# Side-chain changes in an antibody Fv modelled against a Hymenobacter protein

The target is a cyclic nucleotide-binding domain-containing protein from Hymenobacter.

Target sequence: MSHHAAPATIPYLERIAVLQRTALFAATPANVLGAIVPIMKEVAFRAGEAIFEKGDLGASLFIVHSGEVVIFNGAQHLATFRAGNFFGELALLDAEPRSAAAVARGPVVALRLDQDDFYDVMEERGEVLRNVLRVLCQRLRRQNETTAAAPLAAIDN

Starting Fv, numbered sequentially along each chain: VH: QVQLQQSGPELVKPGASVKISCKASGYTSDDAWVNWVKQRPGQGLEWIGRIYVSNGGTNYSEKFKGKATLTADKSSSTAYMHLSSLTSVDSAVYFCAREELALYGDSDKEYWGQGTSVTVSS VL: DILLTQSPAILSVSPGERVSLSCRASQSIGSFLHWYQQRTNGSPRPLIKYATTLESGIPSRFSGSGSGTDFTLNINSVESEDIADYFCQQTIVPPFTFGAGTKLELK

Backbone model:
Amino acid sequence: MSHHAAPATIPYLERIAVLQRTALFAATPANVLGAIVPIMKEVAFRAGEAIFEKGDLGASLFIVHSGEVVIFNGAQHLATFRAGNFFGELALLDAEPRSAAAVARGPVVALRLDQDDFYDVMEERGEVLRNVLRVLCQRLRRQNETTAAAPLAAIDN
Amino acid sequence: QVQLQQSGPELVKPGASVKISCKASGYTSDDAWVNWVKQRPGQGLEWIGRIYVSNGGTNYSEKFKGKATLTADKSSSTAYMHLSSLTSVDSAVYFCAREELALYGDSDKEYWGQGTSVTVSS
Amino acid sequence: DILLTQSPAILSVSPGERVSLSCRASQSIGSFLHWYQQRTNGSPRPLIKYATTLESGIPSRFSGSGSGTDFTLNINSVESEDIADYFCQQTIVPPFTFGAGTKLELK
């Protein structure tokens, strides 16, 4: 959900730098980044503002430029994302309802990438798609390792 | 905990080449930049270039194009810098720095090697 | 290339003093500014990333501030172990240049 996007204040070079510190786009060639930067929208959130709620229909990926975003499933804290982190990436796969809530802890500025616009880039540039898939696989491996390293010991099997 | 171990000191003659290694131990991520930095005695730090481990993409300082060549071997978690046509101004300590990008809600992590001394002596 | 100007070049202080080290960029670099400590014969040690983020394991007496072109590293009570060179680096655009450094000395 857009929050009356402010006039663009993040300059082109800084947007490139944000993408390059984000694992999803880190080694993407400059000409490809030049296709991505124009379709990104700057969005801002106040402290405590919801970026999206669990169950919302959303088709946007967010890259944090500044501030902290906390991810909740109900009362359970799942993650805190900061500058250079990305979230909402399941929208790259499909337009399923959000699996968790995303809330700004303090003031947040993010770059939003809508699914339809990003699909056009991926269709034209297969290397972008391949890197997206690789990064998502790495996230899945990290999540599996975290689950294995911290199993249900606290439940006292 | 990642630790970076660089190859040992090099004493070489003008015109020679050297290849410096930077091996990461421990659990590592392929979503990492390996940067290389030069420091001449009593002087500041000079960025040479970087390589992205997962796909080998590079950026070089213009000053070091033709002098330095960066490569990475994912299977051994080792990055390399090849320096060619050495002269006395290439005598320096060379550092590698590995920046692992956050994949999931954690911070980026940055590790530095111990440095490799290269001395070009006539 | 983006020039980073650090001042002062040498700073002599007594233990317990608060110090501020300056880094100024020749053009806006947003928050893409990092601070490093380097002790004699040591490797650079990251202190502050992205202008304000304190690295893990760095004492809370260190802090960073600024954005755009003017940046400051603060040490709120200098200790003997803080004797080192301090460098800033920008990473908004290659080449990722460093400042010339500030040498911190104790009186």

All structures, and all effects on binding, are computed predictions rather than measurements.

## VH R50->L/Y52->G/S107->Q

In the starting design, the first baseline, VH Y52 rests on target loop residues A26 and A27, while VH R50 and S107 graze target Q20 and R82, respectively. The candidate ranks far lower, with no reliable pose. Glycine leaves nothing to cover the alanines, a plausible cost.

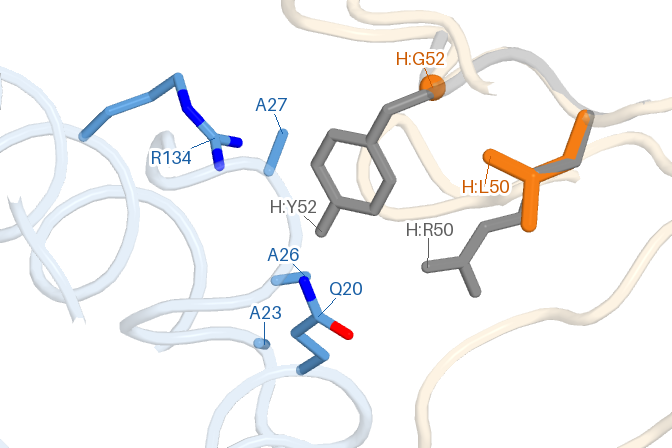
VH Y52->G/R50->L overlaid on the baseline pose near target Q20, A26 and A27, with old side chains gray, new ones orange and target residues blue. Only one of the repeated predictions is pictured each time, with dashes for its possible hydrogen bonds; the text counts only contacts that most of the models share.

## VH S29->G/S54->R/Y104->R

All three positions meet arginines on one target helix: VH S29 hydrogen-bonds to R142, VH S54 touches R134, and VH Y104 lies against R139. Predicted affinity is much lower. The serine's hydrogen bond disappears, VH R104 only brushes target F81, and VH R54 sits close to target R134. Repulsion between like charges probably contributes.

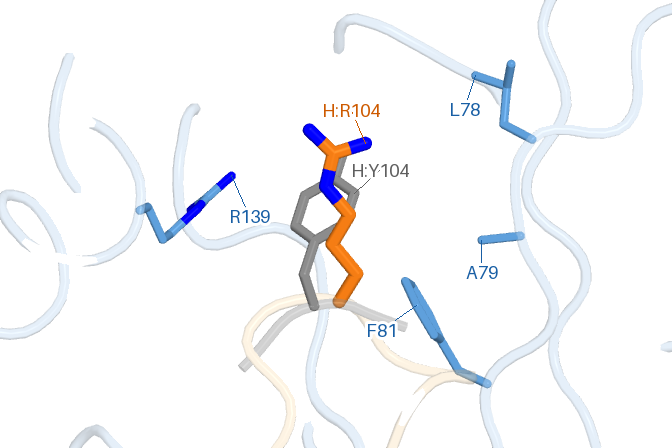
VH Y104->R beside target F81 and R139.

## VH L101->G/L103->Q/S107->A

In CDR-H3, VH L101 contacts target R21 and A23, VH L103 contacts Q138 and bonds through its backbone to R139, and VH S107 skims R82. The modelled interface deteriorates sharply, and no dependable pose emerges. Losing both leucines may remove too much nonpolar surface.

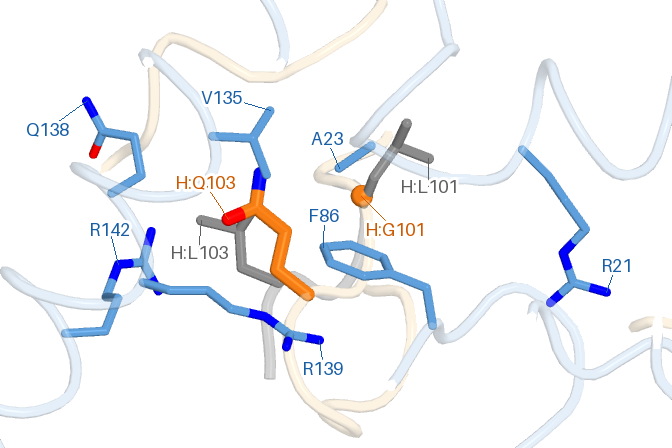
VH L103->Q/L101->G overlaid on the baseline pose near target R21, A23, Q138 and R139.

## VH Y52->T/N55->V/D106->E

VH Y52 covers target A26 and A27, VH N55 just reaches A27, and the backbone of VH D106 bonds to target N85. This candidate is predicted to bind far worse, and its placement is uncertain. Threonine may be too short to replace the ring, although the changes cannot be separated.

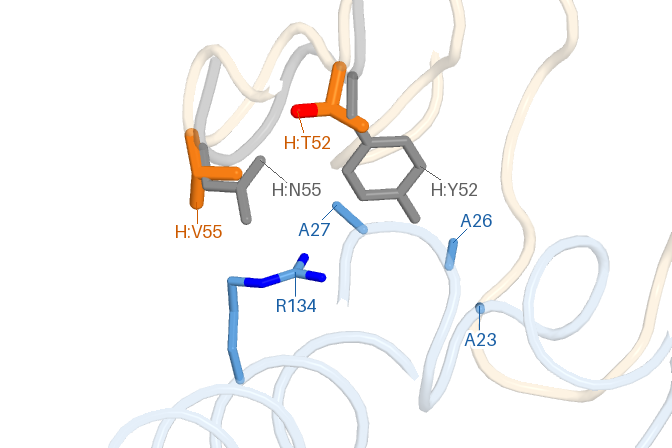
VH Y52->T/N55->V overlaid on the baseline pose near target A26 and A27.

## VH Y104->E / VL T91->F/I92->S

VH Y104 leans on target R139. In CDR-L3, VL T91 grazes target A17, and VL I92 sits on L13 and E14. The combination is predicted to impair binding severely and yields no convincing pose. Glutamate could pair with arginine in principle, but giving up a ring and an isoleucine may cost more.

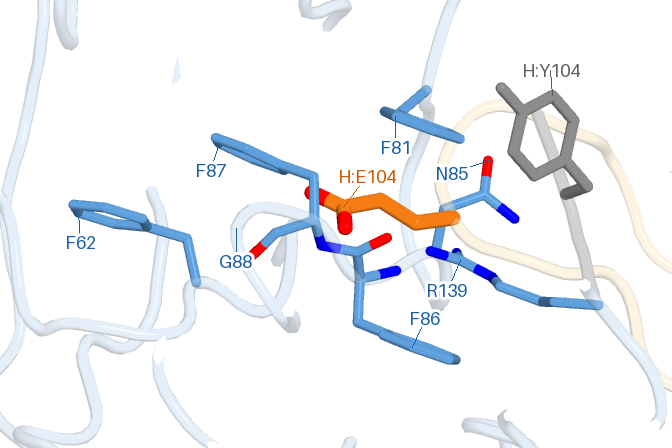
VH Y104->E overlaid on the baseline pose near target F81, F86 and R139.

## VH Y52->H/S54->A / VL Y50->L

VH Y52 spans target A26 and A27, VH S54 meets R134, and VL Y50 both touches and hydrogen-bonds to R21. The candidate ranks well below the baseline. VH A54 still meets target R134, but VH H52 reaches only A27 and VL L50 cannot make the hydrogen bond. Those losses seem to outweigh a new salt bridge from VH E99 to target R21.

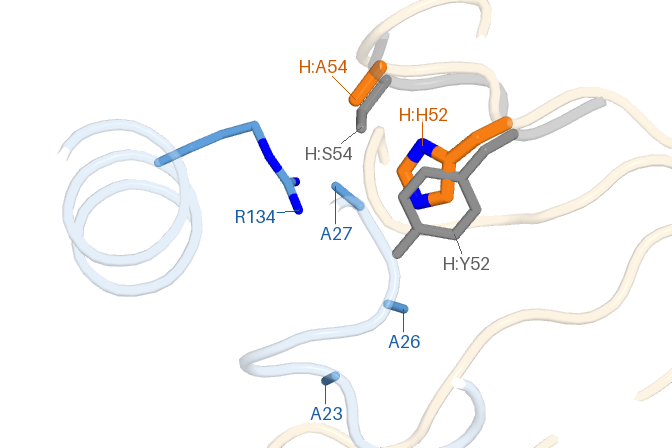
VH Y52->H/S54->A beside target A26, A27 and R134.

## VH Y27->H/D108->G / VL F32->V

VH Y27 hydrogen-bonds to target R142 and E145, VH D108 forms a salt bridge with R21, and VL F32 lies across helix residues E14, A17, V18 and R21. Predicted affinity falls steeply, and no trustworthy pose remains. Glycine cannot pair with arginine and valine covers less helix, so several anchors probably weaken together.

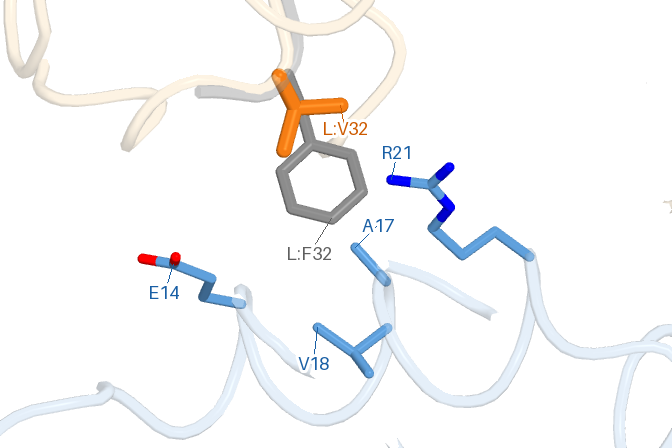
VL F32->V overlaid on the baseline pose near target E14, A17, V18 and R21.

## VH Y27->F/G105->D / VL F32->L

VH Y27 bonds to target R142 and E145, VH G105 lightly touches T80, F81, R82 and N85, and VL F32 covers the helix around A17. The candidate ranks far lower, without a credible pose. Possible causes include the missing tyrosine hydroxyl, crowding where glycine sat, and the loss of the flat VL ring.

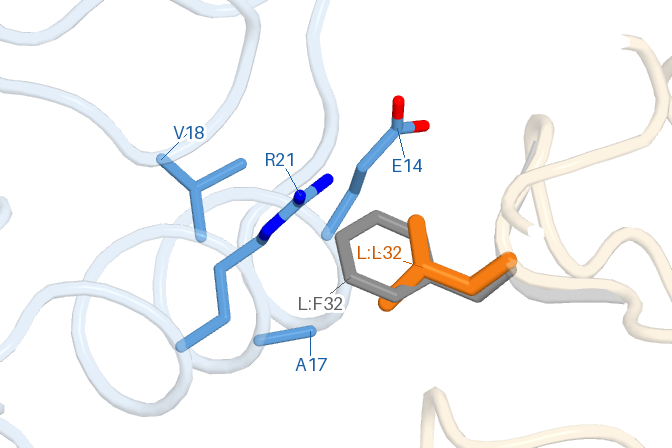
VL F32->L overlaid on the baseline pose near target E14, A17, V18 and R21.

## VH S54->E/A102->P/Y104->F

VH S54 touches target R134, VH A102 scarcely reaches A23 and N85, and VH Y104 rests on R139. The modelled interface improves, and this candidate becomes the baseline.

VH E54 forms a salt bridge with target R134, supplying the opposite charge where arginine brought a like one. VH P102 settles on target G84 and N85, perhaps also stiffening CDR-H3. Without the hydroxyl, VH F104 fits against target A79, F81, R139, R142 and Q143, suggesting a preference for a nonpolar ring. VH D106 also gains a salt bridge to target R142. Any of these may contribute.

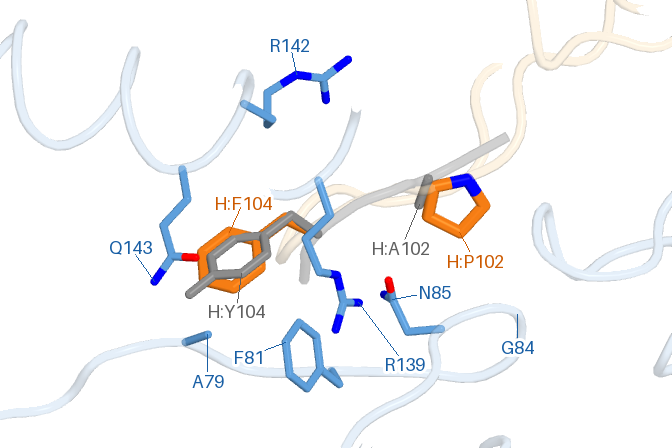
VH Y104->F/A102->P beside target F81, G84, N85 and R139.

## VH G57->N/D106->E / VL T53->E

VH G57 grazes target A27, VH D106 pairs with R142, and VL T53 has no consistent contact. Predicted affinity is essentially unchanged, so the baseline stays. VH N57 still only grazes, VH E106 keeps the pairing, and VL E53 adds a salt bridge to target R21. That gain may be offset as VH P102 leaves target G84 and N85 and VH W33 loses a hydrogen bond to Q20.

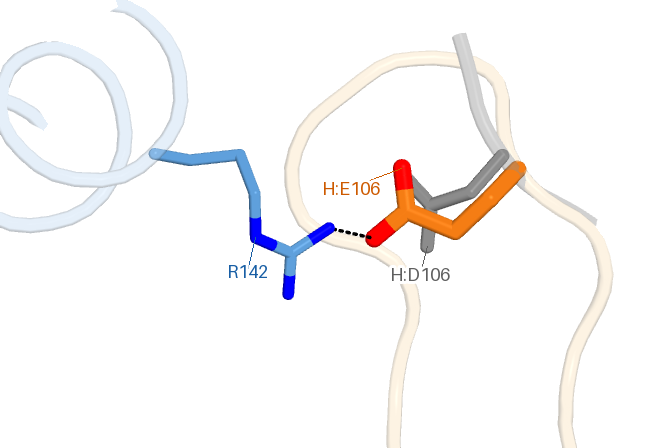
VH D106->E beside target R142.

## VH E99->L/D106->E / VL T53->E

Neither VH E99 nor VL T53 contacts the target steadily, while VH D106 pairs with target R142. The candidate is predicted to bind better, and all three changes enter the baseline.

VH E106 now turns to target T80, R82 and N85, forming a salt bridge with R82 and backbone hydrogen bonds with R82 and N85. VH L99 merely brushes target R21, as VL E53 does R82. The preceding candidate had the same two glutamates, so the difference lies in adding VH E99->L, omitting VH G57->N, or both. The leucine may act indirectly, helping CDR-H3 settle.

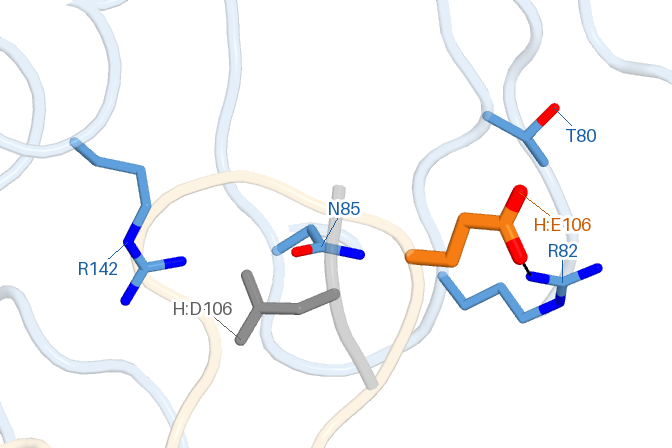
VH D106->E beside target T80, R82, N85 and R142.

## VH F104->Y/E106->V / VL E53->T

In this baseline, VH F104 rests on target R139, VH E106 engages T80, R82 and N85, and VL E53 skims R82. The modelled interface deteriorates greatly. VH Y104 moves to target I155 and VL T53 touches R82, but VH V106 makes only glancing contacts. Losing the glutamate's salt bridge and backbone bonds is a likely cause, as is a broken pairing between VH D31 and target R134.

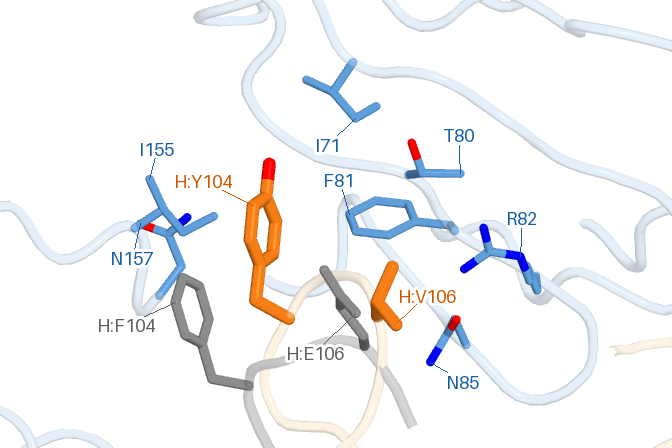
VH F104->Y/E106->V beside target T80, R82, N85 and I155.

## VH L101->Q / VL G30->Y/F32->W

VH L101 lies on target R21, T22 and A23, VL G30 just reaches E14, and VL F32 covers E14, A17 and V18. Predicted affinity is lower. Yet VH Q101 bonds to the target backbone at Q20 and R21, VL Y30 contacts P11 and E14, and VL W32 adds a hydrogen bond to E14. These gains leave the result unexplained, though VH W33 and E106 lose their bonds to target Q20 and N85.

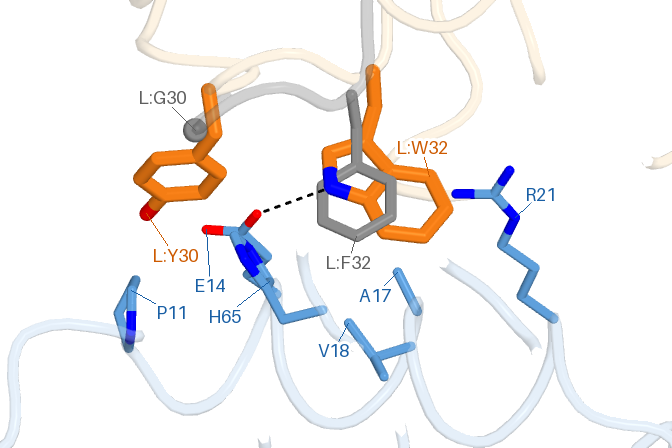
VL F32->W/G30->Y beside target P11, E14, A17 and V18.

## VH R50->N/P102->I / VL G30->D

VH P102 sits on target N85, while VH R50 and VL G30 lightly touch target Q20 and E14, respectively. The candidate ranks much lower and has no reliable pose. Isoleucine may let CDR-H3 relax out of shape, and the new aspartate may repel target E14.

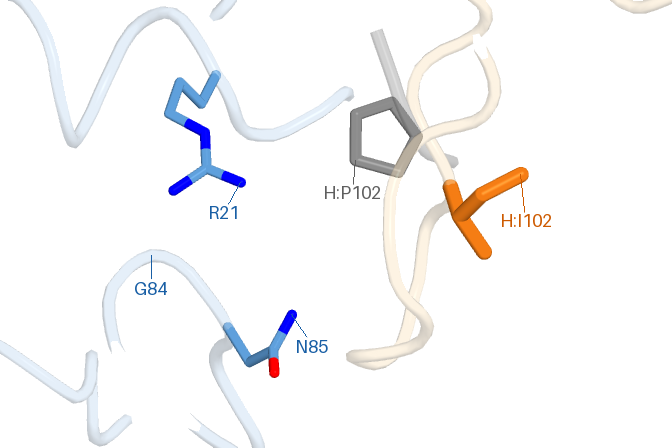
VH P102->I overlaid on the baseline pose near target G84 and N85.

## VH W33->L / VL I29->Y/E53->L

VH W33 covers target A26 and A27 and hydrogen-bonds to the Q20 backbone. VL I29 and E53 graze target E14 and R82, respectively. These changes are predicted to impair binding markedly. VL Y29 still barely reaches the target and VL L53 rests on R82, while VH L33 retains only a faint contact with Q20. Leucine lacks both the breadth and the hydrogen-bond donor of tryptophan, probably the main cost.

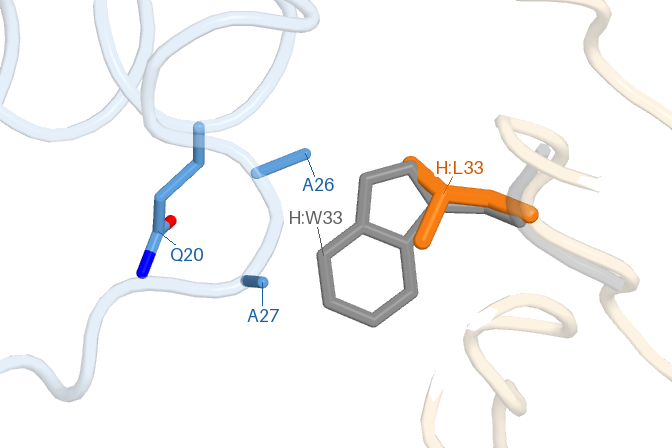
VH W33->L beside target Q20, A26 and A27.

## VH Y52->W/F104->P/D108->F

VH Y52 contacts target A26 and A27, VH F104 contacts R139, and VH D108 pairs with R21. The candidate is predicted to bind much worse, and the pose shifts. VH W52 keeps both alanines, but VH P104 only brushes target F81 and F86, and VH F108 has no lasting contact. Losing the ring and the salt bridge probably unseats CDR-H3.

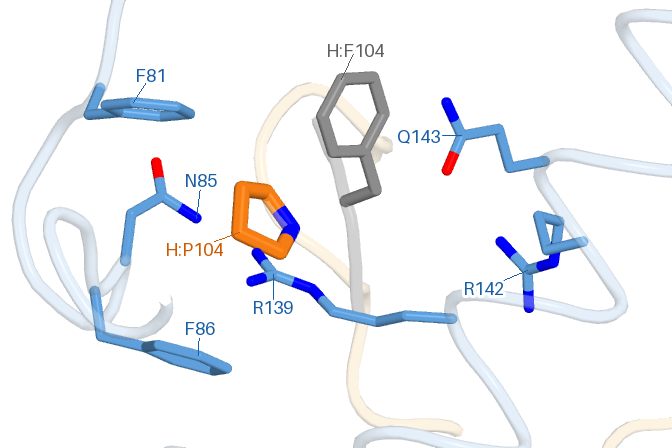
VH F104->P beside target F81, F86 and R139.

## What the predictions favor

The best design carries VH S54->E/E99->L/A102->P/Y104->F/D106->E and VL T53->E. It ranks far above the start, with a confidently modelled interface.

Final sequence: VH: QVQLQQSGPELVKPGASVKISCKASGYTSDDAWVNWVKQRPGQGLEWIGRIYVENGGTNYSEKFKGKATLTADKSSSTAYMHLSSLTSVDSAVYFCARLELPLFGESDKEYWGQGTSVTVSS VL: DILLTQSPAILSVSPGERVSLSCRASQSIGSFLHWYQQRTNGSPRPLIKYATELESGIPSRFSGSGSGTDFTLNINSVESEDIADYFCQQTIVPPFTFGAGTKLELK

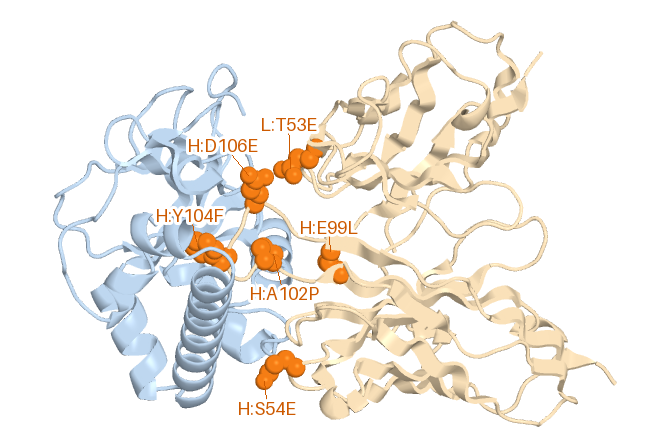
The final complex, with the target pale blue, the Fv pale orange and side chains differing from the start as orange spheres.

Because the changes came in groups, individual preferences remain inferences. The predictions favor acids facing the target's arginines: VH D31 and E54 at R134, VH E106 at R82, and VH D108 at R21. They favor rings on its exposed surfaces: VH W33 and Y52 over A26 and A27, VH F104 against R139, and VL F32 over A17 and V18. VH Y27 and VL Y50 add hydrogen bonds to target E145 and R21. Nonpolar VH L101, P102 and L103 and VL I92 complete the contact, with VH G105 close against target N85.

The predictions disfavor like charges near target R134 or E14, smaller replacements for the rings, and removal of the salt-bridging acids. Additional contacts offer no assured predicted gain when existing hydrogen bonds are lost.